Student: The target is a TrmH family RNA methyltransferase from a Bacteroidota bacterium, possibly just one domain, and the binder is a 65-residue minibinder.

Target: MRRLLVEELGRLSVEAYRQAPKFPLRLALDHVRSRYNVGSILRSADAFRVEKVYLGGFTPAPPHPEIHRSALGAEESVDWESVADLAGCLSDLKAQGFTLIALEHTTVSRPLWAFDWPAPPWVLVVGNELTGIQDDLLALCQWAVEIPQFGTKHSLNVAVATGIALYEAVRHLQGRKIFS

Starting binder: MSEEEVEILFEILLELYELLKENEGDGKITYELTEQMHAVLDIAEENLSPEEFKEFVKRFQKAIQ

What is the site like?

Tutor: It is mostly loops, including the target's Arg33, Phe58 to Pro63, Ala84, Leu130 and Thr131. All structures and binding outcomes here are computed, not measured. Each mutant is compared with the parent, the best design so far.

Student: Should isoleucine in place of the binder's Val57 go into affinity maturation?

Tutor: Yes, it is predicted to boost binding, and this mutant becomes the parent. Both side chains rest against the target's Thr131 from helix 3, so the contacts alone don't explain the gain.

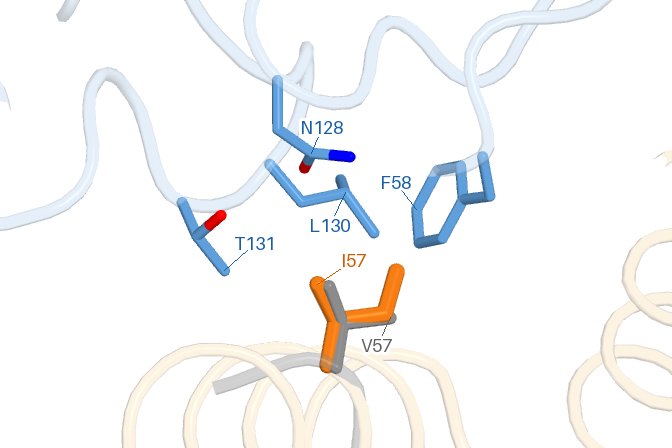
Isoleucine in place of Val57 near the target's Leu130 and Thr131, with the old side chain gray, the new one orange and target residues blue. The close-ups each come from a single predicted structure, whose polar contacts are dashed; some don't hold up in repeat predictions, and the text doesn't count them.

Student: Does leucine in place of Met37 compromise binding?

Tutor: Yes, severely, in the prediction. Leucine still meets the target's Phe58 from helix 2, but the binder's Thr34 loses that ring and its Lys21 loses the target's Ala84. Branched leucine may fit less well than flexible methionine.

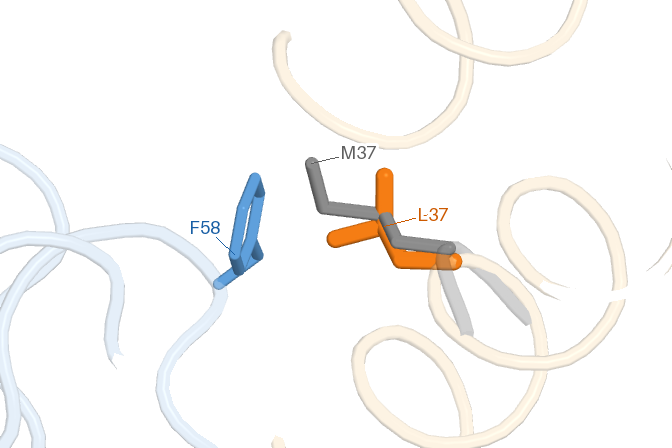
Leucine in place of Met37, beside the target's Phe58.

Student: Does asparagine in place of His38, with glutamate in place of Ile43, raise, lower or preserve binding?

Tutor: The pair lowers predicted binding sharply. Histidine hydrogen-bonds to the target's Arg33 and Phe58 backbone and lies against Arg33 and Pro60; asparagine keeps only the backbone bond. The binder's Tyr31 also loses the target's Ala61. Position 43 has no steady target contact either way, and this mutant cannot apportion the blame.

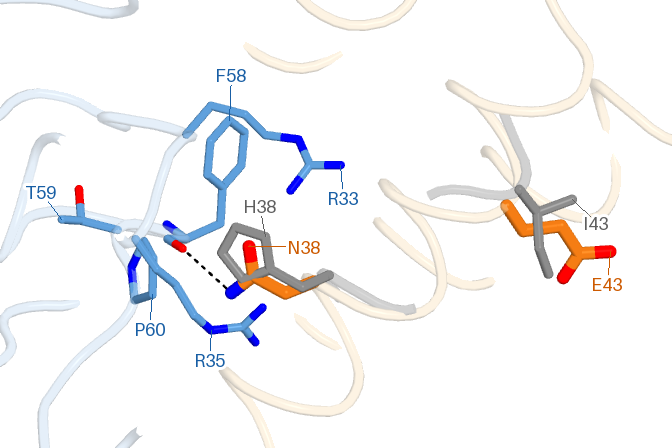
Asparagine in place of His38 and glutamate in place of Ile43, with the target's Arg33, Phe58 and Pro60.

Student: If glutamine in place of Lys58 were the only difference, would binding remain the same?

Tutor: Yes, it is expected to stay about level. Both lean on the target's Thr131, so that contact apparently needs no positive charge.

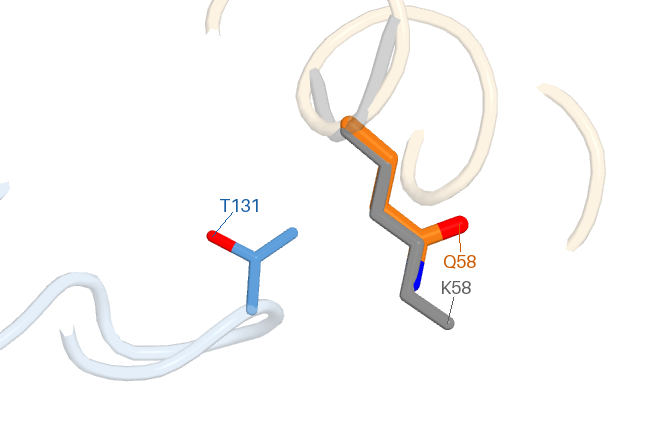
Glutamine in place of Lys58, beside the target's Thr131.

Student: Should I prioritize leucine in place of Phe53?

Tutor: There is no particular reason to; computed binding hardly changes. Leucine takes over the contact with the target's Leu130, suggesting that a nonpolar side chain serves without a ring.

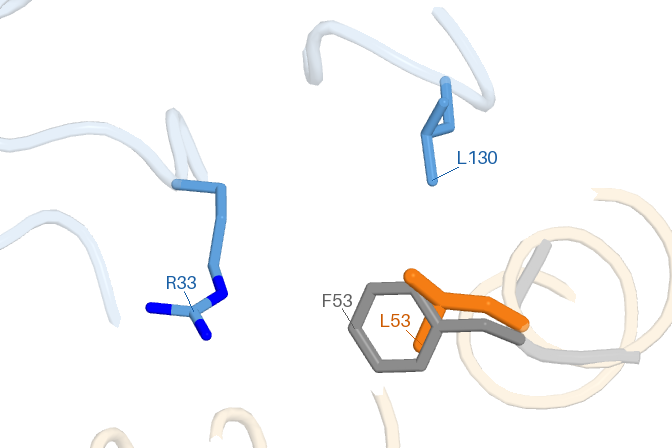
Leucine in place of Phe53, near the target's Arg33 and Leu130.

Student: With arginine in place of Glu24 and lysine in place of Glu45, does the mutant bind more tightly?

Tutor: No, predicted binding is far weaker. In the parent, Glu24 touches the target's Val83 and hydrogen-bonds to the Ala84 backbone, while Glu45 forms a salt bridge with Arg33. Lysine could repel that arginine, but the mutant has no reliable pose, so its contacts are unknown.

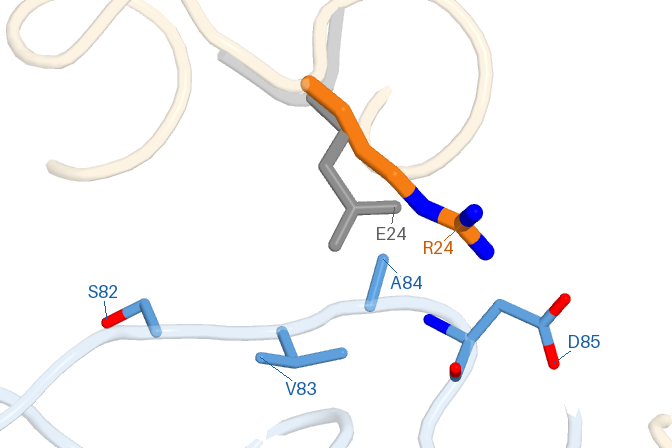
Arginine in place of Glu24, overlaid on the parent's pose near the target's Val83, Ala84 and Asp85.

Student: Should arginine in place of Ile12, with methionine in place of Thr30, go into affinity maturation?

Tutor: Yes, modelled binding improves, and both mutations carry forward in the new parent. Neither old residue touches the target steadily, nor does Arg12, but Met30 reaches the target's Ser82, Val83 and Ala84. The binder's Leu20 gains contact with Gly57, and its Glu24 and Gln65 gain hydrogen bonds to the backbones of Asp85 and Asp136, respectively. Methionine's reach is a plausible cause, though neither mutation is tested alone.

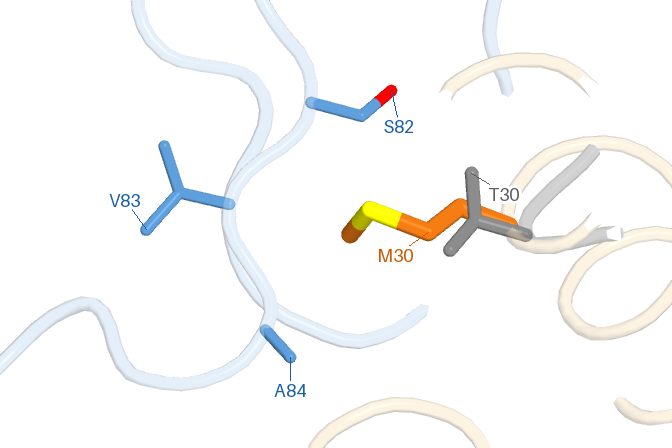
Methionine in place of Thr30, with the target's Ser82, Val83 and Ala84.

Student: Does aspartate in place of Glu24, with alanine in place of Leu41, compromise binding?

Tutor: Yes, the predicted loss is large. Aspartate keeps glutamate's contacts. Alanine gives up leucine's packing against the target's Arg33 and Phe58, making only a backbone hydrogen bond to Arg33, which the binder's Phe53 now touches too. The lost bulk is my suspect, but the mutations aren't separated.

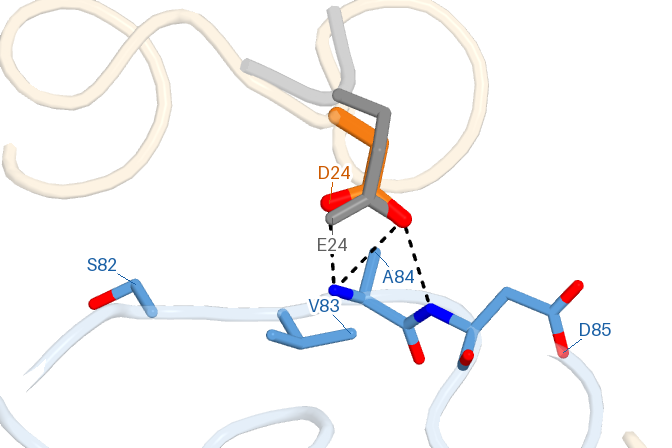
Aspartate in place of Glu24, near the target's Val83, Ala84 and Asp85.

Student: What about asparagine in place of His38 alone: is binding raised, lowered or preserved?

Tutor: Preserved, by prediction. This time asparagine keeps both hydrogen bonds, to the target's Arg33 and Phe58 backbone, though histidine's packing goes, as does the binder's Thr34 contact with Phe58. That casts suspicion on Glu43 in the earlier pair, although the parent has since changed.

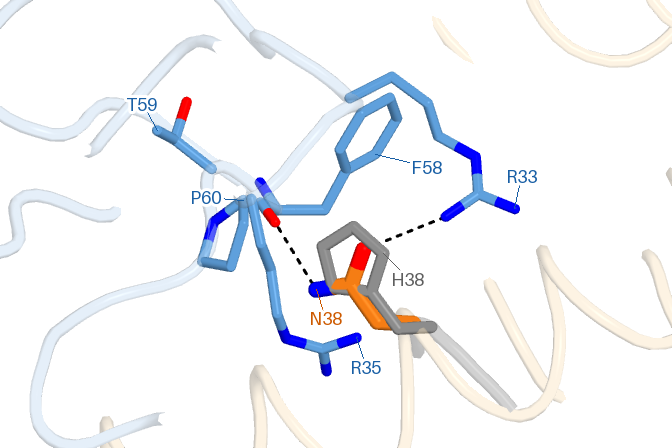
Asparagine in place of His38, with the target's Arg33, Phe58 and Pro60.

Student: With asparagine in place of Gln61 as the only difference, would binding stay the same?

Tutor: Yes, roughly, as computed. The shorter amide still hydrogen-bonds to the target's Thr131 and touches Gln134. Elsewhere, the binder's Phe60 gains the target's His31, while its Gln65 loses the bond to Asp136.

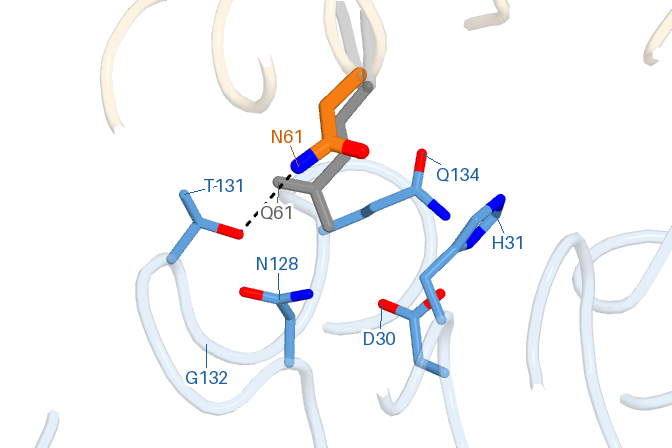
Asparagine in place of Gln61, near the target's Thr131 and Gln134.

Student: Does threonine in place of Ile57 deserve priority?

Tutor: Not particularly; expected binding is about unchanged. Threonine also sits against the target's Thr131. Since it is polar and about valine's size, extra nonpolar bulk is a doubtful explanation for isoleucine's earlier gain.

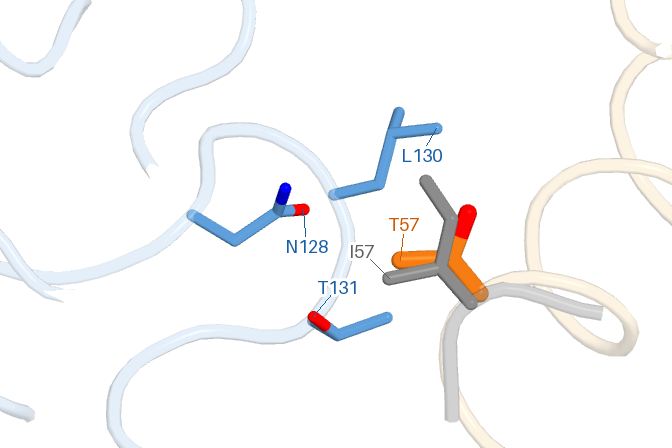
Threonine in place of Ile57, near the target's Leu130 and Thr131.

Student: Do aspartate in place of Glu45 and lysine in place of Phe53 make binding tighter?

Tutor: No, it is predicted to be weaker. Aspartate retains the salt bridge with the target's Arg33, but lysine only grazes Leu130, which the binder's Lys54 also loses. Poorer nonpolar cover of Leu130 may be responsible, which would fit leucine being tolerated at 53.

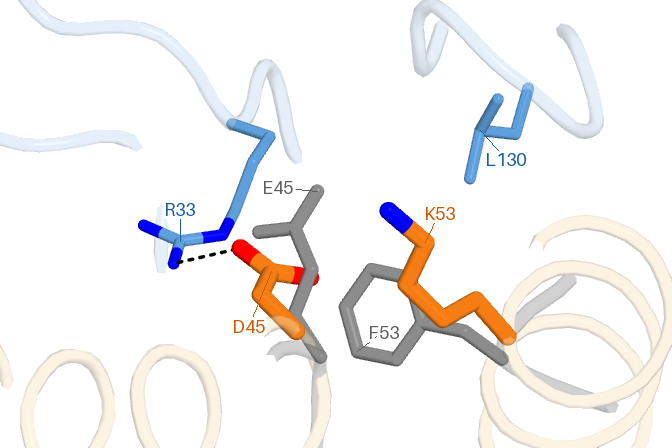
Aspartate in place of Glu45 and lysine in place of Phe53, with the target's Arg33 and Leu130.

Student: Should arginine in place of Lys54, with tyrosine in place of Lys58, go into affinity maturation?

Tutor: That is optional; predicted binding seems unaffected. Arginine keeps the contact with the target's Leu130 and adds a hydrogen bond to its backbone, and the binder's Lys62 gains a salt bridge with Asp135. Tyrosine largely gives up lysine's contact with Thr131, so gains and losses may cancel.

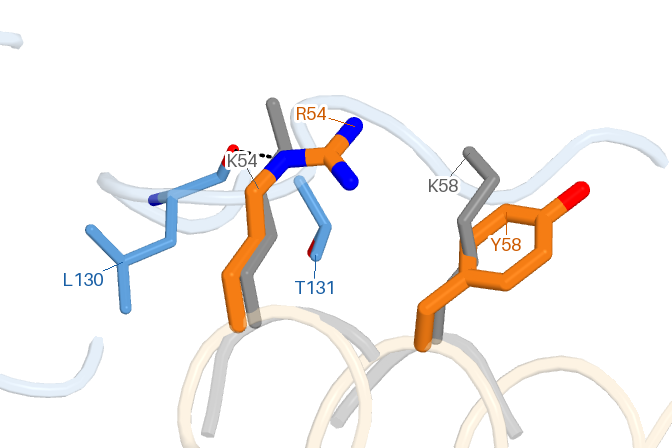
Arginine in place of Lys54 and tyrosine in place of Lys58, with the target's Leu130 and Thr131.

Student: Does tyrosine in place of Leu20, with arginine in place of Glu24, compromise binding?

Tutor: Yes, modelled binding falls. On helix 1, tyrosine keeps the target's Ala84 and trades packing on Gly57 for a hydrogen bond to its backbone. Arginine loses all of glutamate's steady contacts, probably because it cannot accept hydrogen bonds from the target's backbone. The binder's Met30 also loses Val83 and Ala84, and its Thr34 loses Phe58. Either mutation could contribute.

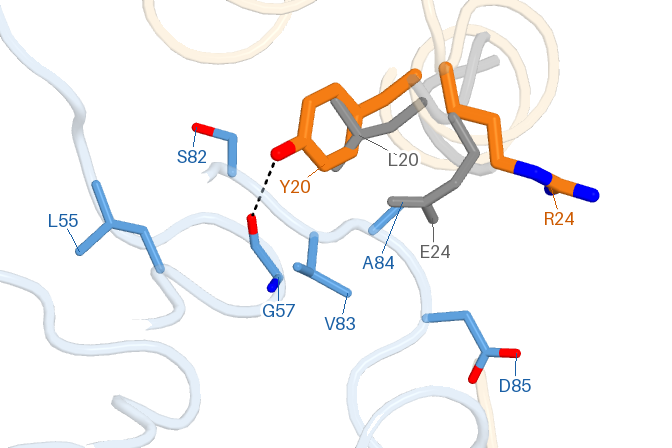
Tyrosine in place of Leu20 and arginine in place of Glu24, near the target's Gly57, Val83, Ala84 and Asp85.

Student: Do methionine in place of Tyr31 and tryptophan in place of His38 raise, lower or preserve binding?

Tutor: They lower it greatly in the prediction. Tyrosine lies along the target's Ala61, Pro62 and Pro63 and hydrogen-bonds to the Pro63 backbone; methionine merely brushes them. Tryptophan rests on the target's Arg33 and Arg35 but makes neither of histidine's hydrogen bonds. Both losses could matter, since rings suit prolines and tryptophan may be too bulky here.

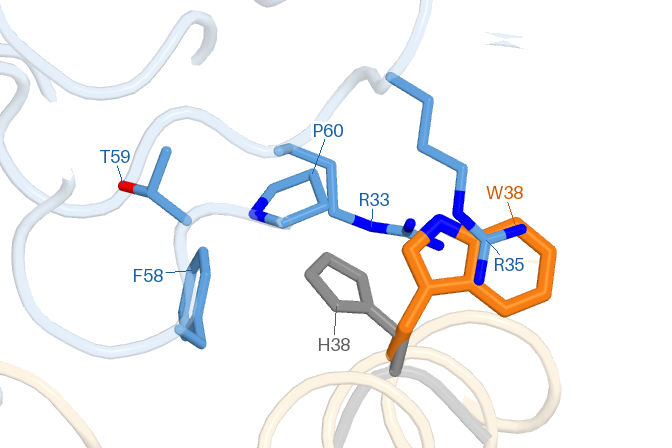
Tryptophan in place of His38, with the target's Arg33, Arg35 and Phe58.

Student: If threonines in place of Lys54 and Ile64 were the only differences, would binding remain the same?

Tutor: Yes, about the same, as computed. Thr54 only skims the target's Leu130, where lysine packs, and Thr64 drops isoleucine's faint contact with His31 and Gln134. New contacts, from the binder's Leu41 backbone to Arg33 and its Phe60 to His31, may compensate.

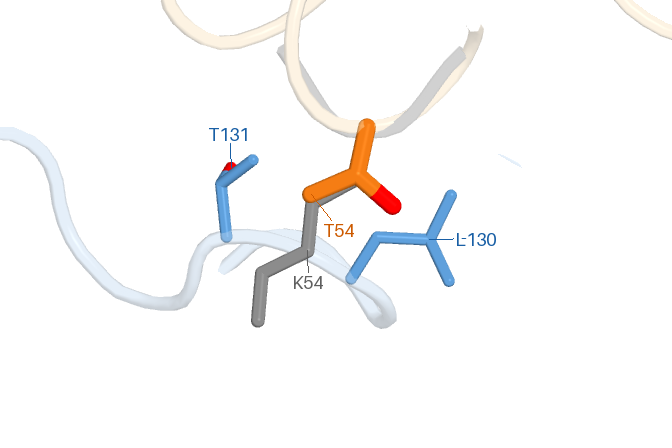
Threonine in place of Lys54, near the target's Leu130 and Thr131.

Student: Which design is best overall?

Tutor: The one carrying Arg12, Met30 and Ile57. It is predicted to bind far better than the start, with a confidently modelled interface.

Its sequence is: MSEEEVEILFERLLELYELLKENEGDGKIMYELTEQMHAVLDIAEENLSPEEFKEFIKRFQKAIQ

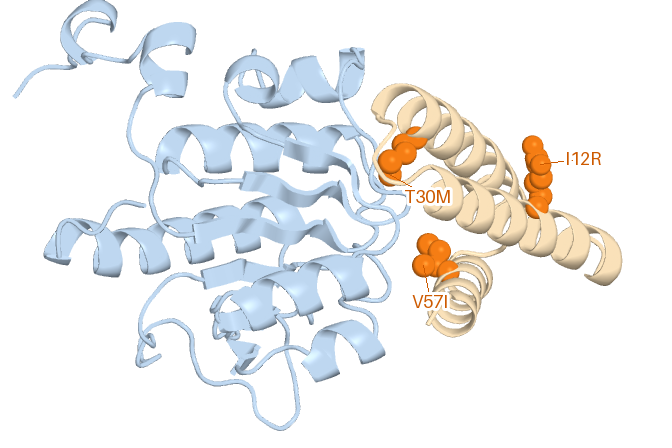
The final complex, with the target pale blue, the binder pale orange and the side chains that differ from the start as orange spheres.

Student: What does this target want from a binder?

Tutor: The predictions favor methionine at binder position 37 and probably leucine at 41 against the target's Phe58, with histidine or asparagine at 38 hydrogen-bonding nearby. Paired mutations point, less certainly, to acids at 45 for the target's Arg33 and at 24 for the backbone around Ala84, methionine at 30 beside Val83, and tyrosine at 31 along the prolines.

On binder helix 3, they favor a nonpolar residue at 53 for the target's Leu130 and isoleucine over valine at 57, where threonine also serves. Either amide suits 61, and 54 and 58 are tolerant. They argue against leucine at 37 and, from pairs only, against positive charges at 24, 45 or 53, glutamate at 43, alanine at 41, tyrosine at 20, methionine at 31 and tryptophan at 38.